The target is a short-chain dehydrogenase from the Terrabacteria group.

Target sequence: MQLTGSSALITGSTSGIGRAIAEAYGREGAHVLVAGRDADRAQQVVDTITDAGGRATALIADLATAQGVTHLLDAARPHGPVDILVNNAGSYPFMSTLDTDEFTFDATMHLNVRVPFLLTAAIAPAMAQRGRGRVINISSIAAHLGGATWPLYGASKAALEHLTKSWAAEFGSAGVNVNAIAPGPTRTPGTAPMGTTLDDFTSTFPAGRPGTPEEVAGAAVYLAGPQASFLHGTTIVIDGGRLATV

Starting binder, a nanobody numbered sequentially along its chain: QVQLQESGGGLVQAGGSLRLSCAASGRTVADFNMGWFRQAPGKEREFVAAIISLFGVTYDADSVKGRFAISRDNAKNTVYLQMNSLKPEDTAVYYCAATDPDDAVTTESEYLYWGQGTQVTVSS

This is the structural model for those sequences.
Amino acid sequence: MQLTGSSALITGSTSGIGRAIAEAYGREGAHVLVAGRDADRAQQVVDTITDAGGRATALIADLATAQGVTHLLDAARPHGPVDILVNNAGSYPFMSTLDTDEFTFDATMHLNVRVPFLLTAAIAPAMAQRGRGRVINISSIAAHLGGATWPLYGASKAALEHLTKSWAAEFGSAGVNVNAIAPGPTRTPGTAPMGTTLDDFTSTFPAGRPGTPEEVAGAAVYLAGPQASFLHGTTIVIDGGRLATV
Amino acid sequence: QVQLQESGGGLVQAGGSLRLSCAASGRTVADFNMGWFRQAPGKEREFVAAIISLFGVTYDADSVKGRFAISRDNAKNTVYLQMNSLKPEDTAVYYCAATDPDDAVTTESEYLYWGQGTQVTVSS
């Protein structure tokens, strides 16, 4: 168990990649703070972790709101210091520039950039004071590859990857490791309508298939664990080879 | 928070067409998997069609395949259900719903936000 004695706050952890990270951290002995906006879904993840012998607590906040960060931090405070922060909650607007209005722009930048910034600002200084901590930012290969349908989304994740580097410089000497994970196409229940389209698209990747949330969670376990202490400001790409080959 | 408002329901003769609209406010529809459900009198609410956040891929229930088409207009923050070749058994209250991109789209319990519904009545 790599994470025994650590408390982990994972935003957006009631589904998909965030849920897989939460469950993996629970198996590794962390006290998992499961954050989401829906109480029943958050409790379902808590029950899954506790039924497997782990420890978890549900924290309910809607990070899309102006008060969401404050509400989440208030909910987390009684459960002690946060040793691992995973910034996973996000917006995924696959939209052309022409189709993007100011409201969509602001909402995307709020969830993908402002929320991680404010959570890190509230949590990382205390990590630095304790001389240890982990901040893990969930990016996307869309930050690394331009596309006509993700100018805003890709820009927001590129901004988060830049913050990863800046926070490594700011907090690294105090024993806080700040890193990112950039997933490629990942199969979830929400991709089922694609049928074979997702499989066909990813068939040309070295891996020949989409990834799973659990495969991304493996990198999140590594980055939170003791063997990642020399990693500062890097992004681990987990994309089945999409970016590395033609 | 997202609020969903359906419109465009009404009375139509069998074989006719209607287009339902679902206007969203609070957040962009592109961030969600969006679905249409319907509930006929005395029956459980059932899945009709979905459009997922990822590339706007669509999926239709077998009972409406080829007759109904879901679409999304991101500039208007609106989802549509084009209903063609309407039959009396399509008579129902139609609901627009939204859930997160990772969530399954055919299961009503997965959906987080719901509209109030709009009545469609197909006369023979």
């Amino acid at each position: 168990m790599q994470l025994t004695g650590s408390s982990a706050l994972i935003t957006g952890s009631t589904s998909g990649i965030g849920r897989a990270i939460a469950e993996a951290y629970g198996r590794e002995g962390a006290h998992v703070l499961v954050a989401g906006r829906d109480a029943d879904r958050a409790q379902q993840v808590v029950d899954t972790i506790t039924d497997a012998g782990g420890r978890a607590t549900a924290l309910i906040a809607d990070l899309a709101t102006a008060q969401g960060v404050t509400h989440l931090l208030d909910a987390a405070r009684p459960h002690g210091p946060v040793d691992i922060l995973v910034n996973n909650a996000g917006s995924y607007p696959f939209m052309s520039t022409l189709d993007t209005d100011e409201f969509t722009f602001d909402a995307t930048m709020h969830l993908n950039v402002r929320v991680p910034f404010l959570l890190t600002a509230a949590i990382a200084p205390a990590m630095a004071q304790r001389g240890r901590g982990r901040v893990i930012n969930i990016s996307s290969i869309a930050a690394h590859l331009g596309g006509a349908t993700w100018p805003l989304y890709g820009a927001s994740k590129a901004a988060l990857e830049h913050l990863t580097k800046s926070w490594a410089a700011e907090f690294g000497s105090a024993g806080v490791n700040v890193n990112a994970i950039a997933p490629g196409p990942t199969r979830t229940p929400g991709t089922a309508p694609m049928g074979t389209t997702l499989d066909d698209f990813t068939s040309t990747f070295p891996a020949g298939r989409p990834g799973t949330p659990e495969e991304v969670a493996g990198a999140a376990v590594y980055l939170a664990g003791p063997q990642a202490s020399f990693l500062h400001g890097t992004t681990i790409v987990i994309d089945g080879g999409r970016l590395a080959t033609v | 928070q997202v609020q969903l408002q359906e419109s465009g329901g009404g009375l139509v003769q069998a074989g006719g067409s209607l287009r339902l609209s679902c206007a969203a406010s609070g957040r962009t529809v592109a961030d969600f998997n969006m679905g249409w459900f319907r509930q006929a009198p005395g029956k459980e609410r059932e899945f009709v069609a979905a459009i997922i956040s990822l590339f706007g891929v669509t999926y239709d229930a077998d009972s409406v395949k080829g007759r109904f088409a879901i679409s999304r207009d991101n500039a208007k923050n609106t989802v549509y259900l084009q209903m063609n070749s309407l039959k009396p058994e399509d008579t129902a209250v139609y609901y627009c719903a939204a859930t997160d991109p990772d969530d399954a789209v055919t299961t009503e319990s997965e959906y987080l936000y719901w509209g109030q519904g709009t009545q469609v009545t197909v006369s023979s």

All structures and binding effects described here are computed predictions, and none is an experimental finding.

## Position 53 in CDR2

Q: Should the Ser53→Asn mutant be considered a predicted downgrade from its parent, the starting design?

A: No, an upgrade, and it becomes the new parent. Serine and asparagine both hydrogen-bond to the backbone of target Tyr92. The longer amide may fit that spot more comfortably, but the contacts do not explain the gain. Elsewhere, binder Arg27 leaves target Ala64, and binder Glu110 loses a backbone hydrogen bond with target Arg41.

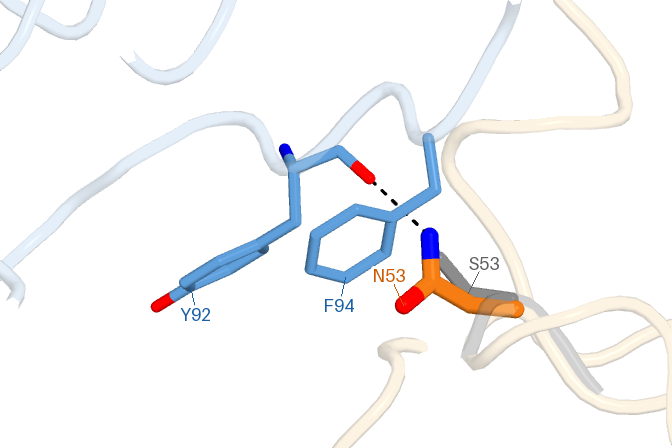
Ser53→Asn beside target Tyr92 and Phe94, with the old side chain in gray, the new one in orange and target residues in blue. Each close-up shows one of several predicted models, with close polar atoms joined by dashes; the discussion ignores those that don't recur across predictions.

## Position 28 in CDR1

Q: Is Thr28→Tyr predicted to strengthen the binder's hold on the target?

A: No, modelled binding gets weaker, so the parent stays. Threonine rests against target Thr104, while tyrosine also reaches target Met95 and Phe103. Binder Arg27 returns to target Ala64, and binder Glu110 regains a hydrogen bond and salt bridge with target Arg41. These added contacts do not account for the decline, though a bulky ring may sit awkwardly where a compact side chain fits.

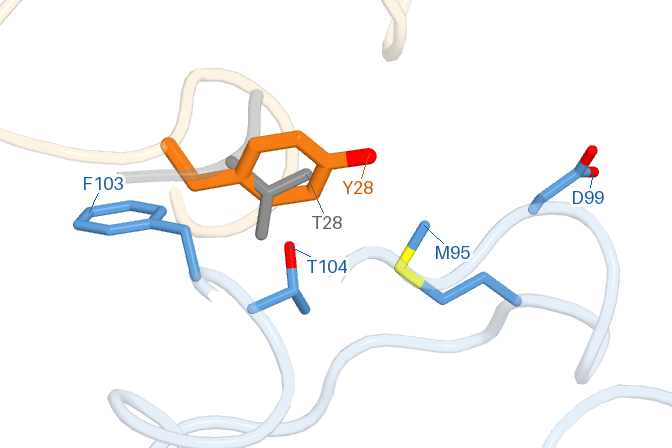
Thr28→Tyr with target Met95, Asp99, Phe103 and Thr104.

## Position 27 in CDR1

Q: Is the Arg27→Val mutant expected to bind the target worse?

A: No, better, and Val27 is carried forward. The binder's arginine lies close to target Arg37, putting like charges together. Valine is small and neutral, and only grazes target Phe103, so relief of repulsion is a plausible contribution. Binder Thr28 also gains a hydrogen bond to target Thr104, and binder Phe55 meets target Met194 and Phe201. In exchange, binder Asp31 loses a hydrogen bond to target Ser91, and binder Leu112 leaves target Asp38.

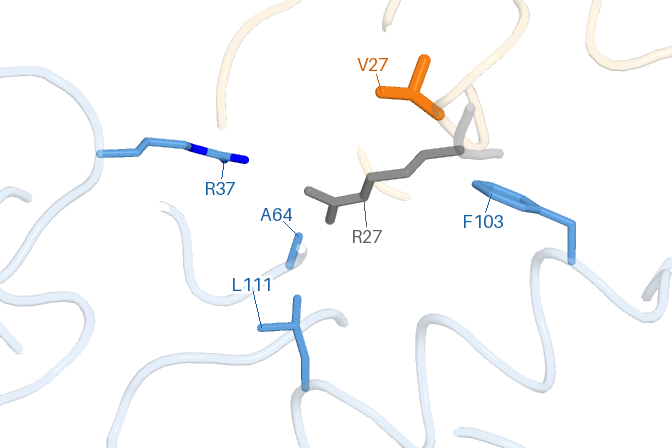
Arg27→Val with target Arg37, Ala64, Phe103 and Leu111.

## Positions 101 and 102 in CDR3

Q: Does Pro101→Thr + Asp102→Gln count as a predicted downgrade from the parent?

A: Yes, a large one, and neither mutation is kept. In the parent, Pro101 lies against target Tyr92. Asp102 nestles against target Gly16 and Thr188, and its backbone hydrogen-bonds to that of target Gly190. The mutant cannot be placed reliably on the target. Threonine could loosen the loop, and glutamine is longer than aspartate and uncharged, but this mutant cannot separate their effects.

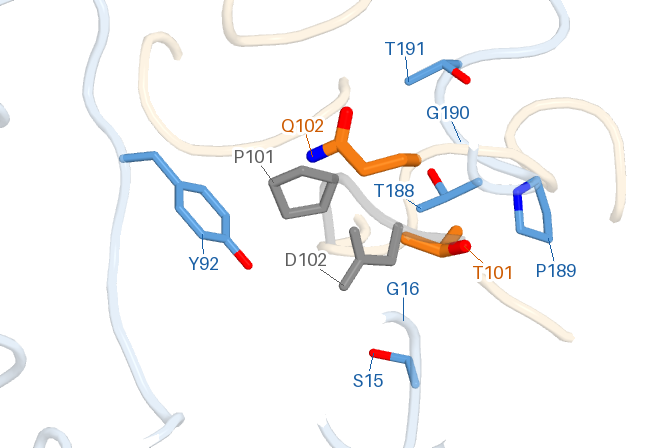
Pro101→Thr + Asp102→Gln overlaid on the parent's pose, with target Ser15, Gly16, Tyr92 and Thr188 through Thr191.

## Position 33 in CDR1

Q: Does Asn33→Ala tighten the modelled grip on the target?

A: No, predicted binding is far weaker, and the parent is retained. Asparagine merely brushes target Gly190, yet the alanine mutant has no dependable binding orientation. So faint a contact does not explain the loss. The amide may instead help support the binder's own loops.

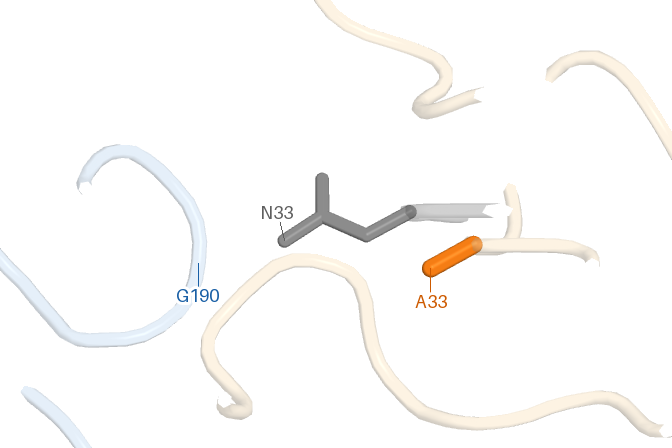
Asn33→Ala near target Gly190.

## Positions 28 in CDR1 and 112 in CDR3

Q: Is the Thr28→Leu + Leu112→Lys mutant predicted to bind worse?

A: Yes, much worse, so both mutations are dropped. The parent's Thr28 touches target Met95 and Thr104 and hydrogen-bonds to the latter, while its Leu112 leans on target Arg41. No convincing complex emerges for the mutant. Leucine at 28 lacks the hydroxyl for that bond, and lysine at 112 would bring positive charge near an arginine. Either or both could be responsible.

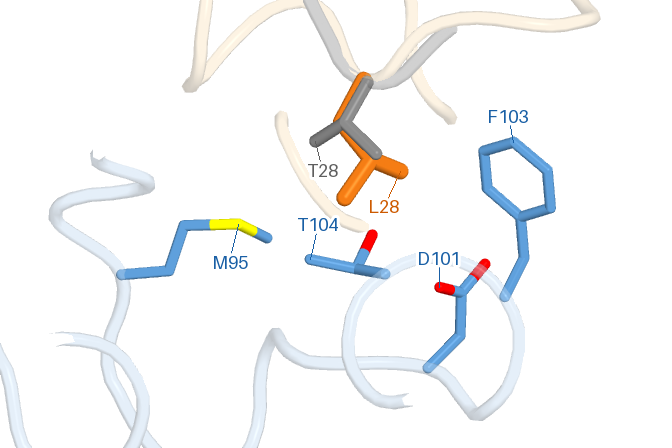
Thr28→Leu overlaid on the parent's pose, with target Met95, Asp101, Phe103 and Thr104.

## Position 101 in CDR3

Q: Should Pro101→Thr on its own be considered a predicted step down from the parent?

A: Yes, a steep one, and proline stays. The mutant's placement is again uncertain, so this mutation is enough to do serious harm without Asp102→Gln. Proline offers a nonpolar ring to target Tyr92 and restricts the binder's backbone. Threonine, more polar and more flexible, probably replaces neither function.

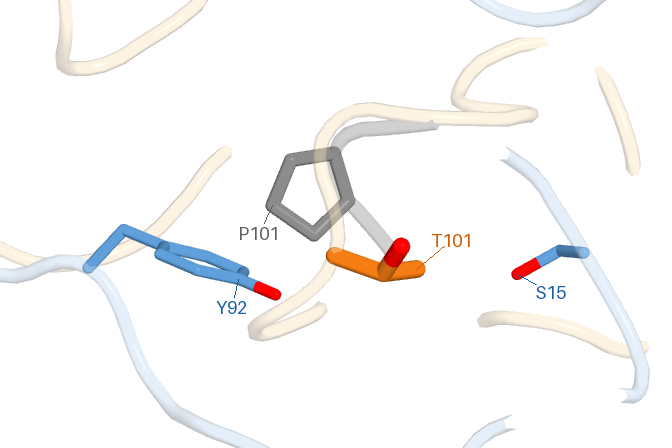
Pro101→Thr with target Ser15 and Tyr92.

## Positions 54 in CDR2 and 111 in CDR3

Q: Is Leu54→Phe + Tyr111→Asp expected to strengthen binding?

A: No, computed binding is far weaker, and the parent is unchanged. Leu54 sits against target Phe94 and Met194, whereas phenylalanine keeps Met194 but trades Phe94 for Leu198 and Phe201. Binder Tyr111 has no consistent target contact. Its replacement forms a salt bridge with target Arg41, but also approaches the like-charged target Asp38.

Other contacts shift as well: binder Ile52 leaves target Pro193, and binder Phe55 exchanges target Met194 for Trp150. Disturbed CDR2 packing and charge repulsion are both plausible causes, and neither mutation can be singled out.

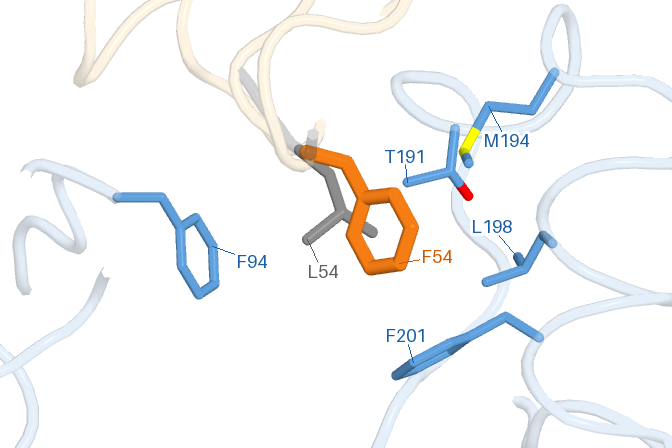
Leu54→Phe with target Phe94, Thr191, Met194, Leu198 and Phe201.

## Position 31 in CDR1

Q: Will the Asp31→Phe mutant bind worse, according to the predictions?

A: Yes, worse, and aspartate is kept. Asp31 touches target Ser91 and hydrogen-bonds to the backbone of target Tyr92. Phenylalanine spreads across target Ser91, Pro93, Thr104, Ala107 and Thr108, but cannot make that bond. Binder Thr28 also loses its contact with target Met95 and its hydrogen bond to target Thr104. The broader packing apparently fails to repay the lost polar interactions.

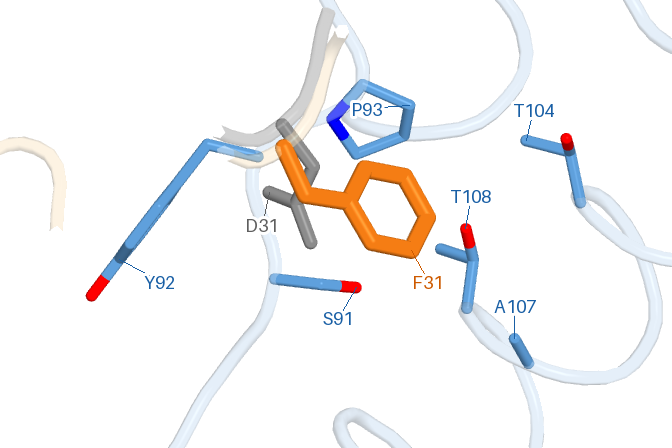
Asp31→Phe with target Ser91, Tyr92, Pro93, Thr104, Ala107 and Thr108.

## Positions 110 and 112 in CDR3

Q: Is Glu110→Leu + Leu112→Met a predicted downgrade from the parent?

A: No, an upgrade, and both mutations join the parent. By now Glu110 only skims target Arg41, and leucine does the same, so removing the charge sacrifices little direct contact. At 112, leucine's contact with target Arg41 gives way to methionine's with target Arg37. A flexible, neutral side chain may lie well along arginine's hydrocarbon stem.

Binder Asp102 also gains a hydrogen bond to target Ser15, and binder Val57 meets target Pro193, while binder Phe55 leaves target Phe201. The credit belongs to the pair, since neither mutation is tested alone.

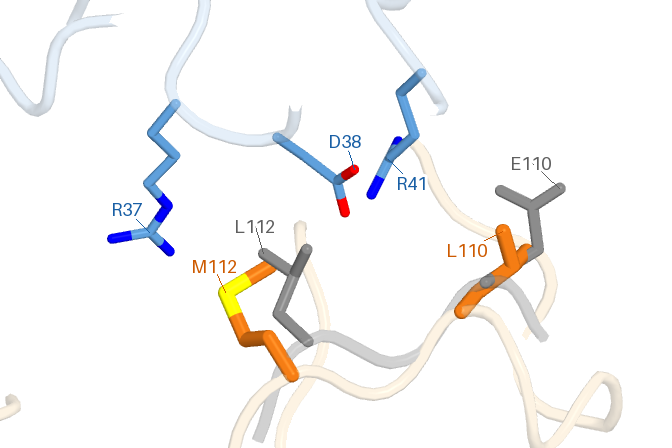
Glu110→Leu + Leu112→Met with target Arg37, Asp38 and Arg41.

## Position 103 in CDR3

Q: Does Asp103→Gly give the binder a stronger predicted hold?

A: No, a far weaker one, so the parent stands. Binder Asp103 forms a salt bridge with target Arg41, and the glycine mutant finds no trustworthy placement. Glycine removes the negative charge and frees the backbone, and both changes may destabilize this part of the interface.

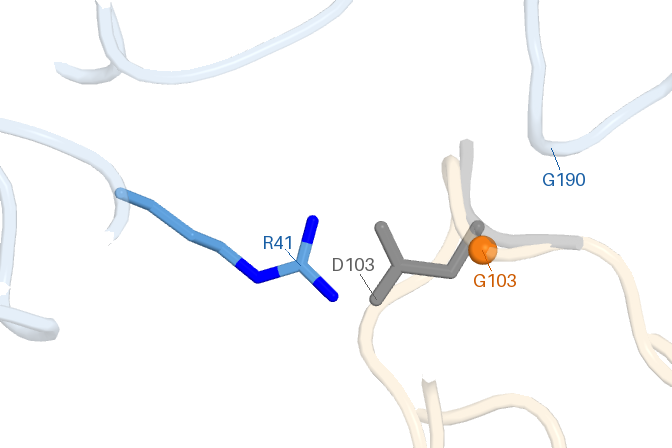
Asp103→Gly with target Arg41 and Gly190.

## Position 27 in CDR1 again

Q: Is the Val27→Asp mutant expected to bind worse?

A: Yes, far worse, and valine remains. Where valine just grazes target Phe103, aspartate forms a salt bridge with target Arg37. Binder Gln1, Asp31 and Met112 gain contacts too, but binder Thr28 stops packing against target Thr104, and framework Asn74 leaves target Asp99.

Valine outperforms both a positive and a negative residue here, so charge pairing alone is a poor guide. A small nonpolar side chain may position CDR1 better.

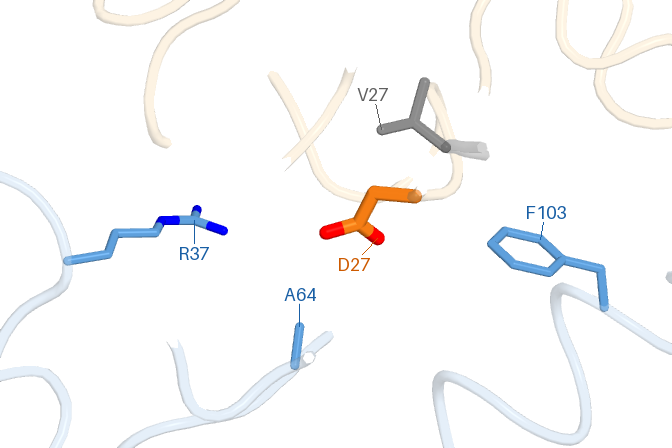
Val27→Asp with target Arg37, Ala64 and Phe103.

## Position 102 in CDR3

Q: Should Asp102→Gly be regarded as a predicted downgrade?

A: Yes, a severe one, and it is not adopted. The parent's Asp102 hydrogen-bonds to target Ser15, fits against target Ser15, Gly16 and Thr188, and pairs backbones with target Gly190. With glycine, the binding orientation becomes unreliable. Glycine could in principle keep the backbone bond, which suggests that the side chain, or the loop shape it supports, matters.

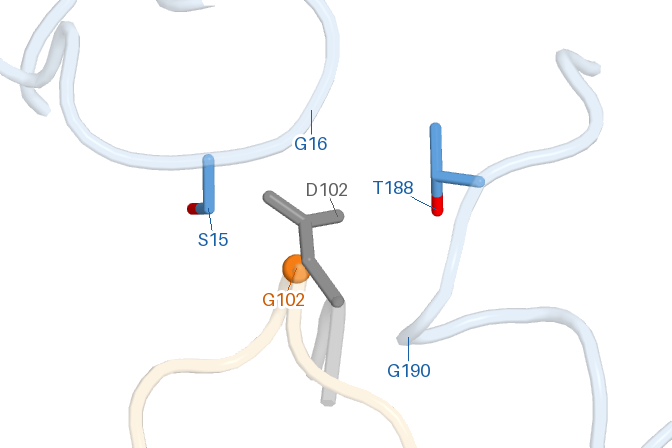
Asp102→Gly with target Ser15, Gly16, Thr188 and Gly190.

## Position 102 in CDR3 again

Q: Is Asp102→Tyr predicted to strengthen the hold on the target?

A: No, modelled binding is far weaker, and the parent is kept. This mutant also lacks a credible placement. Tyrosine can form hydrogen bonds, but its ring is probably too large for the space beside target Ser15, Gly16 and Thr188. Together with the glycine result, this points to a need for a short polar side chain, perhaps specifically an acidic one.

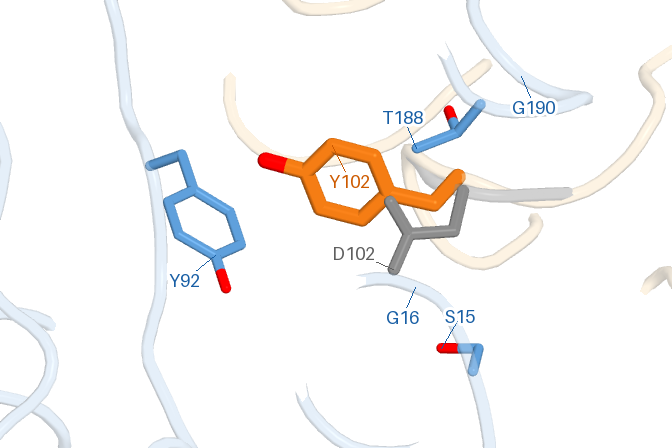
Asp102→Tyr overlaid on the parent's pose, with target Ser15, Gly16, Tyr92, Thr188 and Gly190.

## The resulting design

The best design carries Arg27→Val + Ser53→Asn + Glu110→Leu + Leu112→Met. It is predicted to bind far better than the starting nanobody, with moderate confidence in the modelled interface.

Final sequence: QVQLQESGGGLVQAGGSLRLSCAASGVTVADFNMGWFRQAPGKEREFVAAIINLFGVTYDADSVKGRFAISRDNAKNTVYLQMNSLKPEDTAVYYCAATDPDDAVTTESLYMYWGQGTQVTVSS

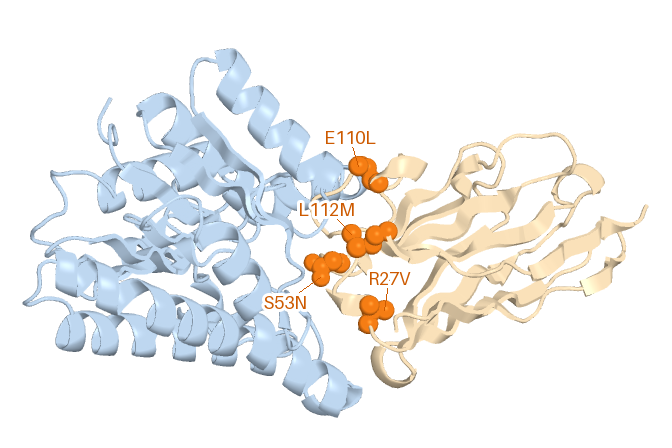
The whole final complex, with the target in pale blue, the binder in pale orange and the side chains that differ from the start as orange spheres.

## What the predictions favor

In CDR3, the predictions favor rigid Pro101 against target Tyr92, short acidic Asp102 beside target Ser15, and Asp103 paired with target Arg41. Binder Asp100 bridges target Arg37 and Arg41, though it is never varied. Neutral Leu110 and Met112 are favored as a pair.

In CDR1, they favor small nonpolar Val27, compact Thr28 bonded to target Thr104, and Asn33 despite its minimal contact. Binder Asp31 and CDR2's Asn53 supply hydrogen bonds to the backbone of target Tyr92. Binder Ile52, Leu54, Phe55, Val57 and Tyr59 cover the hydrophobic patch of target Phe94, Pro193 and Met194, although none is tested alone.

The predictions disfavor either charge at binder position 27, aromatic bulk at 28, 31 or 102, and glycine at 102 or 103. Extra packing or a new salt bridge is no guarantee of better predicted binding, especially when existing contacts are lost.